Mutating an antibody Fv against a 2Fe-2S ferredoxin-type protein

The target is a 2Fe-2S ferredoxin-type domain-containing protein from Spirochaetaceae, possibly one domain of it: MLIEFVLNDEPTSVEVPAYKRLADVLREGFNLTGLRSACGKGYCGLCTVVLNEELVYSCMIPVFQIRGKSVQTIEGYAETEGFNDVFEGFKEAGVHLCDYCAPTRTLTTGILLDRYVRPDARQIEEILSSVKCNCTPYETLKKGILLTSQIRQKRLKS

The starting Fv, with heavy chain (HC) and light chain (LC) each numbered sequentially: VH: EVHLLESGGNLVQPGGSLRLSCAASGFVSPYSAMSWVRQAPGKGLEWVSGVNRFNGSTDYADAVKGRFTITRDNSKNTLYLQMNSLRAEDTAIYYCAKLKYRGRSLNMDSWGQGTLVTVSS VL: DIQMTQSPSSLSASVGDRVTITCQASQDINKFLAWYQQKPGKAPELRIYDASNLLTGVPSRFSGSGSGTDFTFTISSLQPEDIATYYCQQNKNPPLTFGPGTKVDIK

Computed backbone of the complex, before any changes:
Amino acid sequence: MLIEFVLNDEPTSVEVPAYKRLADVLREGFNLTGLRSACGKGYCGLCTVVLNEELVYSCMIPVFQIRGKSVQTIEGYAETEGFNDVFEGFKEAGVHLCDYCAPTRTLTTGILLDRYVRPDARQIEEILSSVKCNCTPYETLKKGILLTSQIRQKRLKS
Amino acid sequence: EVHLLESGGNLVQPGGSLRLSCAASGFVSPYSAMSWVRQAPGKGLEWVSGVNRFNGSTDYADAVKGRFTITRDNSKNTLYLQMNSLRAEDTAIYYCAKLKYRGRSLNMDSWGQGTLVTVSS
Amino acid sequence: DIQMTQSPSSLSASVGDRVTITCQASQDINKFLAWYQQKPGKAPELRIYDASNLLTGVPSRFSGSGSGTDFTFTISSLQPEDIATYYCQQNKNPPLTFGPGTKVDIK
Repeated sequence: MLIEFVLNDEPTSVEVPAYKRLADVLREGFNLTGLRSACGKGYCGLCTVVLNEELVYSCMIPVFQIRGKSVQTIEGYAETEGFNDVFEGFKEAGVHLCDYCAPTRTLTTGILLDRYVRPDARQIEEILSSVKCNCTPYETLKKGILLTSQIRQKRLKS
Repeated sequence: EVHLLESGGNLVQPGGSLRLSCAASGFVSPYSAMSWVRQAPGKGLEWVSGVNRFNGSTDYADAVKGRFTITRDNSKNTLYLQMNSLRAEDTAIYYCAKLKYRGRSLNMDSWGQGTLVTVSS
Repeated sequence: DIQMTQSPSSLSASVGDRVTITCQASQDINKFLAWYQQKPGKAPELRIYDASNLLTGVPSRFSGSGSGTDFTFTISSLQPEDIATYYCQQNKNPPLTFGPGTKVDIK
């Protein structure tokens, strides 16, 4: 099955079985290894990508569902100023992420703040709980998100 | 627009050491993949070494493995190549390149103008 | 390691001629292939990615094709500003090996 879509702002196509998981297509067909394939059942969240502006677990998306849609991974997001905001906010907060969760935590924080530049406590908790990783305490991650928000507000204001 | 400027190329004797620098300006993500590519006089391009996205893991061509070390200082937006145990065949112009994701893979989207390393007794 | 070869090593052609350069990989690289142009005295520049996709601003006379192990780069109507050496590169796996290059001149 030929599937046409936009990947990290570039029109592309792939020929694979319609039922193949999006996570596997992205990792195996496109070498996009910033997304992880751990649990395979929508639990750990390490496979998270952006599908038409929404965070989704790519391991739960059959590839035929992306036809004509836009997919963004951490690799594409890393080329944006929004990514730099997250990097600096996490650095300032003392956030130390393991190699396994760092792409996902960075992407989800960035997308949260694209949607809500001043997120409330519930919105922050939802994003933090969407990824199962114990490498960094929640209070440190929360501080990182809040500092990123301040940095982004200052950058957008000037 | 990304600008890359290599420096540190010099004349050195075989067995010597040299450190190349690549200063990046413009928009360069601290997680960008970067590479060193060399070109011996009158010869083709040879990939030397690279730093990978996110985890900063490094890869080397067999010809330089164990002798060259690539490092990145994100606070200074500078990529380094430490070259030890230099040989005559290491004589080349050394280019710094920033990789950008396009389509399926990372492509060397921005290049510096190169710095000349001459290894000669 | 994935070895890359190119043919021919050099060529001369007249303005307006069709020029074809071939590139072969030692193993299947799908479409993980780029073409670079290096004009004399200059750094290389990306022209084609994913075997066939032209970078924005690259003239339409340039094209690429192929998949797997065999790839072709074509200039449909050679122009004086196309004097350069052309390199293919596989970017599937490190080391990110280049082909040996094809020098293109005007006769």

All structures and changes in binding reported here are predictions, not measurements.

The first step combines HC P30W in CDR-H1 with HC N55A in CDR-H2. HC Pro30 rests against target Phe87, and HC Asn55 against target Asp99. For this variant, the predicted strength of binding shrinks. No reliable pose emerges, though a bulky indole may fit poorly where proline shaped the loop.

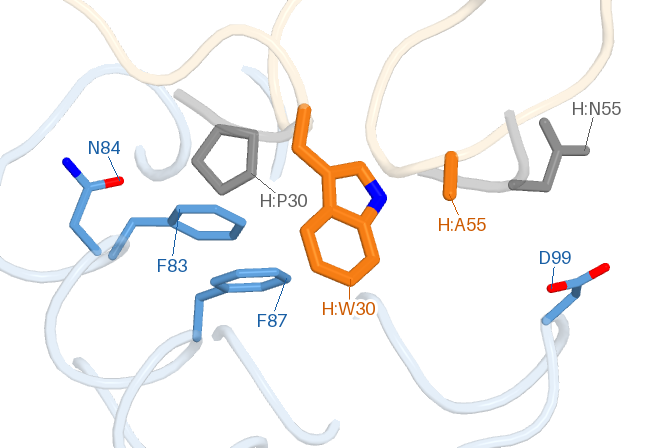
HC P30W and N55A near target Phe87 and Asp99, with old side chains gray, new ones orange and target residues blue. In every panel, a dashed line is a polar contact in that particular model; the text goes by what most predictions agree on, which may be fewer bonds.

Next come HC Y101F in CDR-H3 and LC Y49S in the framework. HC Tyr101 touches target Leu32, while LC Tyr49 lies against target Glu10 and hydrogen-bonds to it. As for this pair, the binder ends up binding worse in the prediction. Its placement is uncertain, and either the missing HC hydroxyl or the missing LC ring could be responsible.

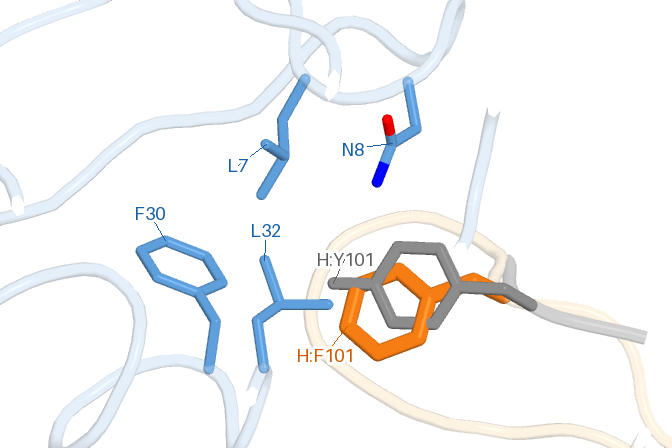
HC Y101F with target Leu7, Phe30 and Leu32.

HC F27Y is then paired with HC R104E. HC Phe27 in CDR-H1 covers target Glu79, Thr80 and Glu81; HC Arg104 in CDR-H3 meets target Phe30 and hydrogen-bonds to the Ser13 backbone. Think of this step as a large downgrade to predicted binding. There is no trustworthy pose, but charge reversal is a suspect on so acidic a surface.

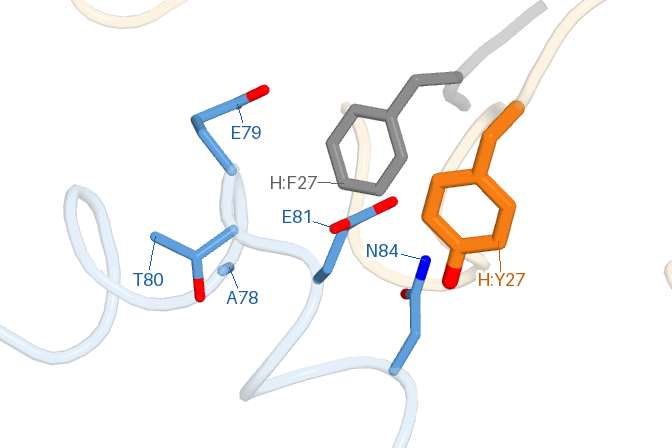
HC F27Y with target Glu79, Thr80 and Glu81.

HC S29M and Y31H both alter CDR-H1. HC Ser29 grazes target Ala78, Phe83 and Asn84, and HC Tyr31 leans on target Phe83 and Phe87. The computed consequence for complex formation is a large loss. The complex is poorly defined; methionine may crowd the helix, or the more polar histidine may suit its phenylalanines badly.

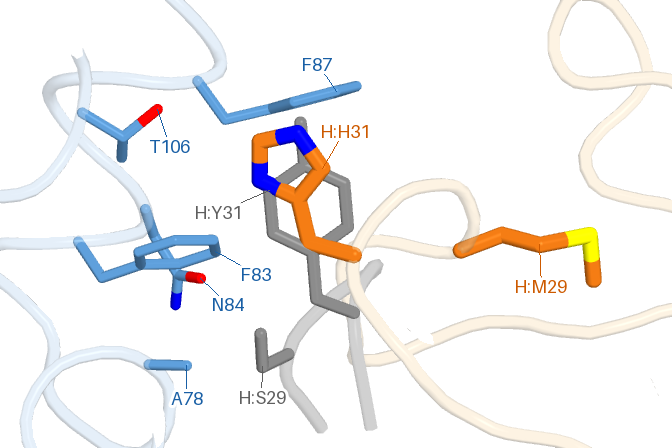
HC Y31H and S29M with target Ala78, Phe83 and Phe87.

The following step makes HC N55V and L99N. HC Asn55 contacts target Asp99, and HC Leu99 in CDR-H3 only brushes target Glu79. For this pair, predicted binding to the target is higher, and it becomes the running best. HC Val55 sits lightly by target Thr33, while HC Asn99 stays marginal. HC Phe54 gains a backbone hydrogen bond to target Arg36 as HC Arg53 leaves target Glu75, suggesting that CDR-H2 settles into a better position.

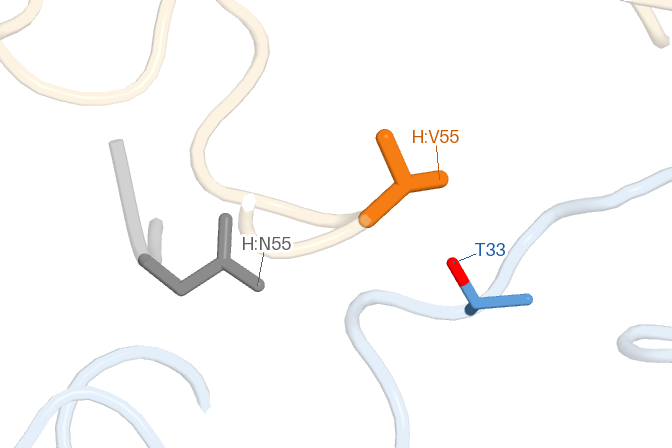
HC N55V beside target Thr33.

HC S32E, R53G and R104N are tried together. HC Ser32 in CDR-H1 hydrogen-bonds to target Glu79, HC Arg53 skims target Arg36 and Asp99, and HC Arg104 lies on target Phe30. For this variant, the modelled strength of binding shrinks sharply. No pose is dependable, but adding an acid beside target Glu79 while removing two positive charges is probably unfavorable.

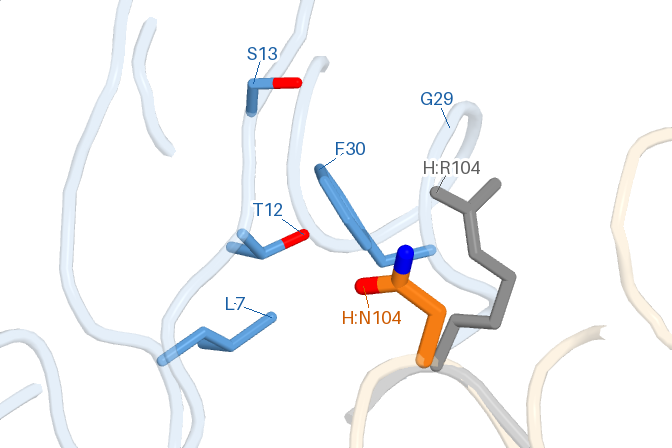
HC R104N with target Ser13 and Phe30.

HC Y31W and F54Y enlarge two rings. HC Tyr31 touches target Phe83; HC Phe54 nestles among target Gly34, Ile74, Glu75 and Pro103. As for these mutations, the binder is expected to bind about as well as before, so the running best stands. HC Trp31 adds target Ile74, Ala102 and Pro103, while HC Tyr54 keeps the backbone bond but trades target Gly34 and Pro103 for Ala78. The gains and losses may cancel.

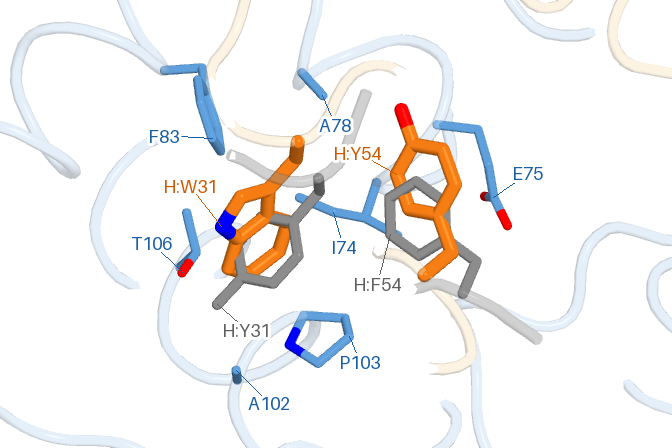
HC F54Y and Y31W with target Ile74, Phe83 and Pro103.

HC S32T accompanies LC F32L in CDR-L1. HC Ser32 bonds to target Glu79, and LC Phe32 lies across target Phe30 and Asn31. Think of the pair as a steep downgrade to computed binding. With no settled pose, either threonine's extra methyl or the loss of a flat ring could explain it.

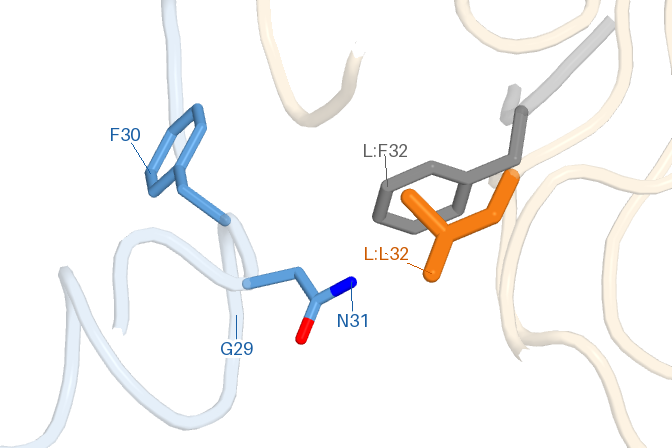
LC F32L with target Phe30 and Asn31.

HC Y31H returns, now with LC Y49R. The tyrosines being replaced contact target Phe83 and Glu10, respectively. The predicted effect on complex formation is a heavy loss. Arginine might seem a natural partner for glutamate, yet no credible pose forms, and its effect cannot be separated from the histidine's.

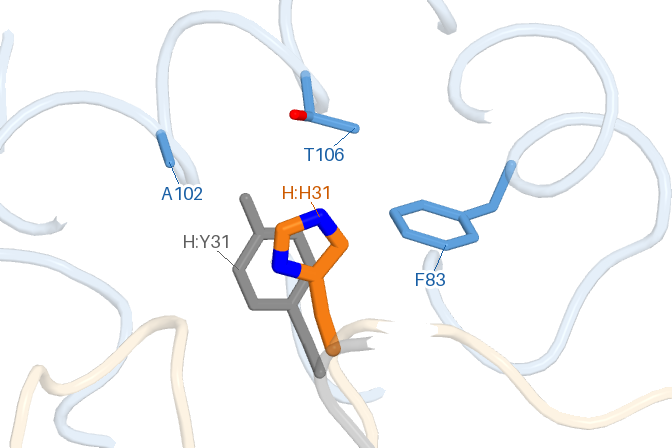
HC Y31H with target Phe83, Ala102 and Thr106.

HC K98R in CDR-H3 is combined with LC F32Y. HC Lys98 forms a salt bridge with target Glu79, and LC Phe32 meets target Phe30 and Asn31. For these mutations, predicted binding is much lower. The pose is unresolved. Both swaps are conservative, so at least one site may have little room for a larger polar group.

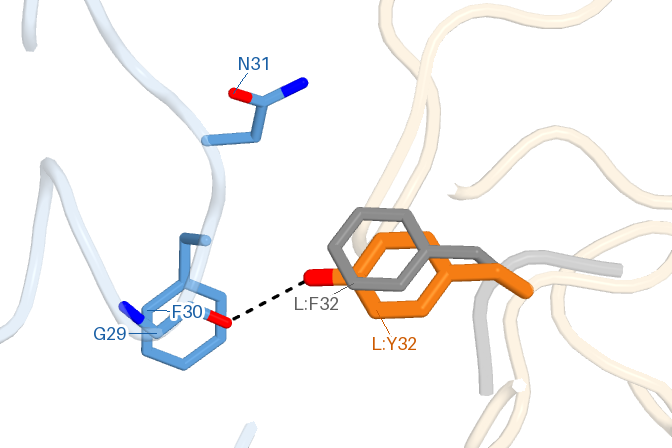
LC F32Y with target Gly29, Phe30 and Asn31.

HC F54L and V55L put two leucines in CDR-H2. HC Phe54 fills the patch around target Ile74 and Pro103, and HC Val55 just reaches target Thr33. For this variant, the predicted strength of binding persists, and the running best is unchanged. HC Leu54 keeps all of phenylalanine's partners, and HC Leu55 presses closer to target Thr33. Position 54 apparently needs no aromatic ring.

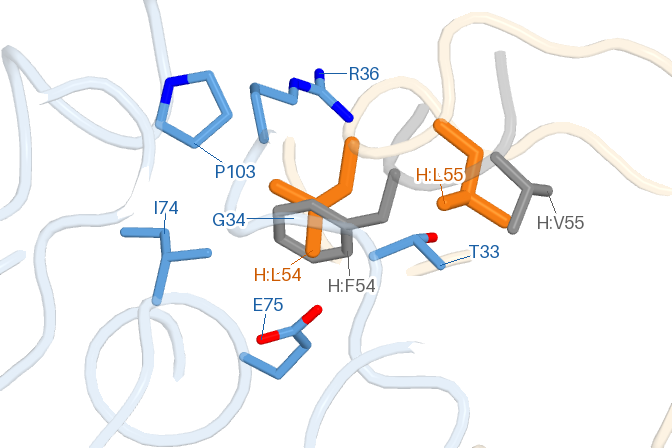
HC F54L and V55L with target Thr33, Ile74 and Pro103.

HC S32W, HC F54A and LC Y49D follow. The old residues engage target Glu79, the Ile74 patch and Glu10, respectively. As for this trio, the binder ends up binding far worse in the model. No convincing pose remains. Tryptophan may crowd a small site, alanine may leave a gap, and aspartate may repel target Glu10.

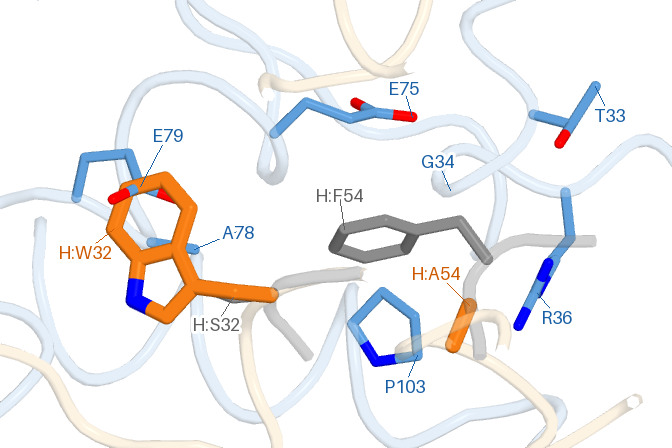
HC F54A and S32W with target Glu75, Glu79 and Pro103.

HC F27K, Y31H and K98H come next. HC Phe27 touches target Glu79 and Asn84, HC Tyr31 touches target Phe83, and HC Lys98 supplies the salt bridge. Think of this as a major downgrade to expected binding. The binder cannot be placed reliably. Mostly neutral histidine is a poor substitute for lysine, and every variant carrying HC His31 fares badly, though it is never tested alone.

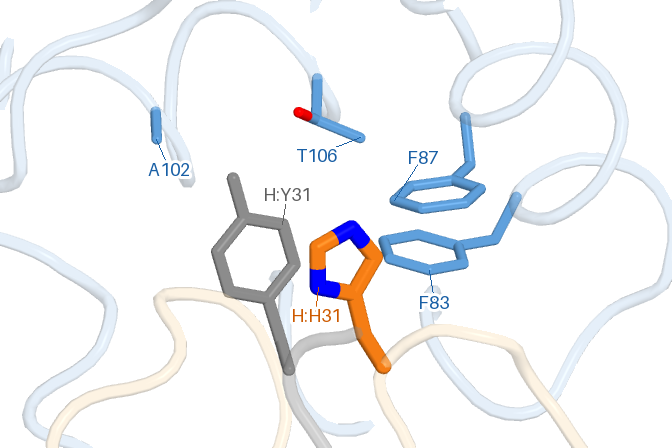
HC Y31H with target Phe83 and Phe87.

HC F27Y reappears, with HC F54I. HC Phe27 lies by target Glu79 and Asn84, and HC Phe54 occupies the Ile74 patch. The modelled consequence for complex formation is a gain, giving a new running best. HC Tyr27 keeps only target Asn84, HC Ile54 keeps target Glu75 and the Arg36 bond, and HC Val55 closes on target Thr33. These sparser contacts do not explain the gain, but tolerance of HC Tyr27 points toward R104E as the earlier problem.

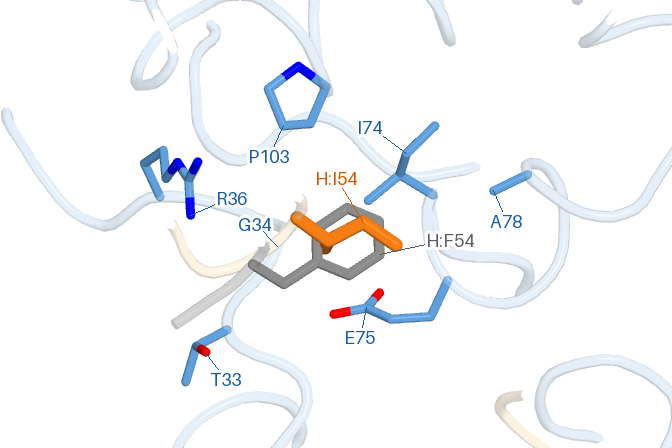
HC F54I with target Arg36, Ile74 and Glu75.

HC Y27F and N99L restore starting residues, alongside HC S105G in CDR-H3. HC Tyr27 touches target Asn84, HC Asn99 grazes target Glu79, and HC Ser105 has no lasting contact. For this set, predicted binding is higher, and all three carry forward. HC Phe27 still meets target Asn84, while positions 99 and 105 stay off the target. New hydrogen bonds join HC Tyr101 to the target Phe30 backbone and the HC Gly103 backbone to target Glu10, perhaps because glycine lets the loop adjust.

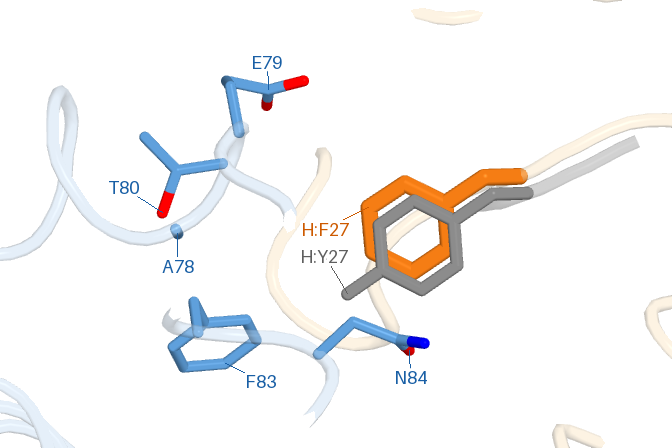
HC Y27F with target Glu79, Phe83 and Asn84.

HC I54F and V55N restore the original CDR-H2. HC Ile54 touches target Glu75 and bonds to Arg36, while HC Val55 skims target Thr33 and Arg36. For this variant, the computed strength of binding shrinks. HC Phe54 meets target Ile74 and Pro103 without the backbone bond, and HC Asn55 returns to target Asp99. HC Ser29 gains target Phe83, but HC Ser32 loses its bond to target Glu79. The aliphatic pair seems to seat the loop better.

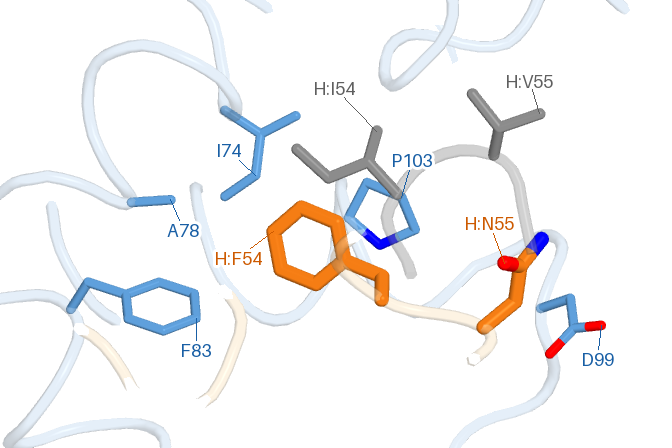
HC I54F and V55N with target Ile74, Asp99 and Pro103.

HC I54L is joined by LC Y49F and LC L96Y. HC Ile54 contacts target Glu75 and Arg36, LC Tyr49 bonds to target Glu10, and LC Leu96 in CDR-L3 has no stable partner. As for these mutations, the binder is predicted to bind better, and they enter the running best. HC Leu54 adds target Gly34, Ile74 and Pro103, LC Phe49 stays against target Glu10 without a hydrogen bond, and LC Tyr96 remains off the target. HC Ser29 and Pro30 settle onto target Ala78 and Phe83, while the recent bonds from HC Tyr101 and Gly103 disappear. Fuller nonpolar packing may outweigh the lost bonds, though no single mutation can be credited.

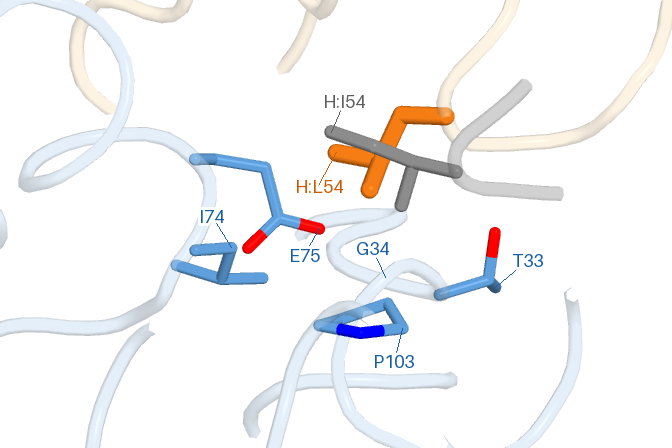
HC I54L with target Gly34, Ile74, Glu75 and Pro103.

The best design overall carries HC F54L, N55V and S105G with LC Y49F and L96Y, and is predicted to bind far better than the start: VH: EVHLLESGGNLVQPGGSLRLSCAASGFVSPYSAMSWVRQAPGKGLEWVSGVNRLVGSTDYADAVKGRFTITRDNSKNTLYLQMNSLRAEDTAIYYCAKLKYRGRGLNMDSWGQGTLVTVSS VL: DIQMTQSPSSLSASVGDRVTITCQASQDINKFLAWYQQKPGKAPELRIFDASNLLTGVPSRFSGSGSGTDFTFTISSLQPEDIATYYCQQNKNPPYTFGPGTKVDIK

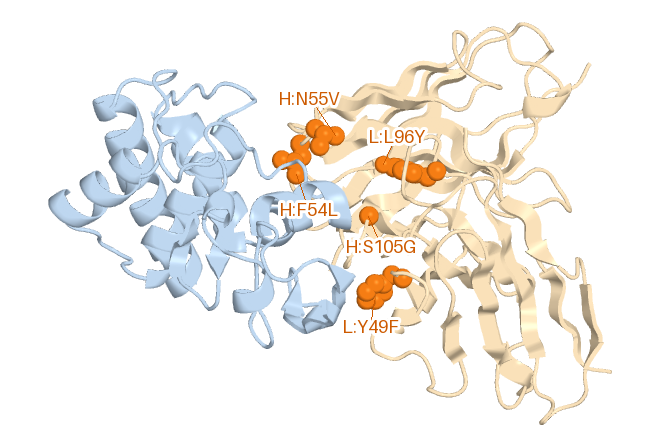
The final complex, with the target pale blue, the binder pale orange and side chains that differ from the start as orange spheres.

The predictions favor nonpolar cover for the target's helices, with HC Phe27, Pro30 and a large aromatic at HC 31 around target Phe83. In CDR-H2 they favor an aliphatic residue such as leucine at HC 54, near target Ile74 and Pro103 with its backbone bonded to target Arg36, and valine or leucine at HC 55 against target Thr33.

The target's acids call for small donors and positive charges: HC Ser32 and Lys98 at target Glu79, and HC Arg102 at target Glu10. HC Arg104 and LC Phe32 hold target Phe30, HC Tyr101 covers target Leu32, and LC 49 appears to need a ring but no hydroxyl.

Although the evidence comes from combined mutations, the predictions argue against adding acids, enlarging HC Ser32, placing histidine at HC 31, and replacing HC Lys98, HC Arg104 or LC Phe32, even with similar residues where those are tried.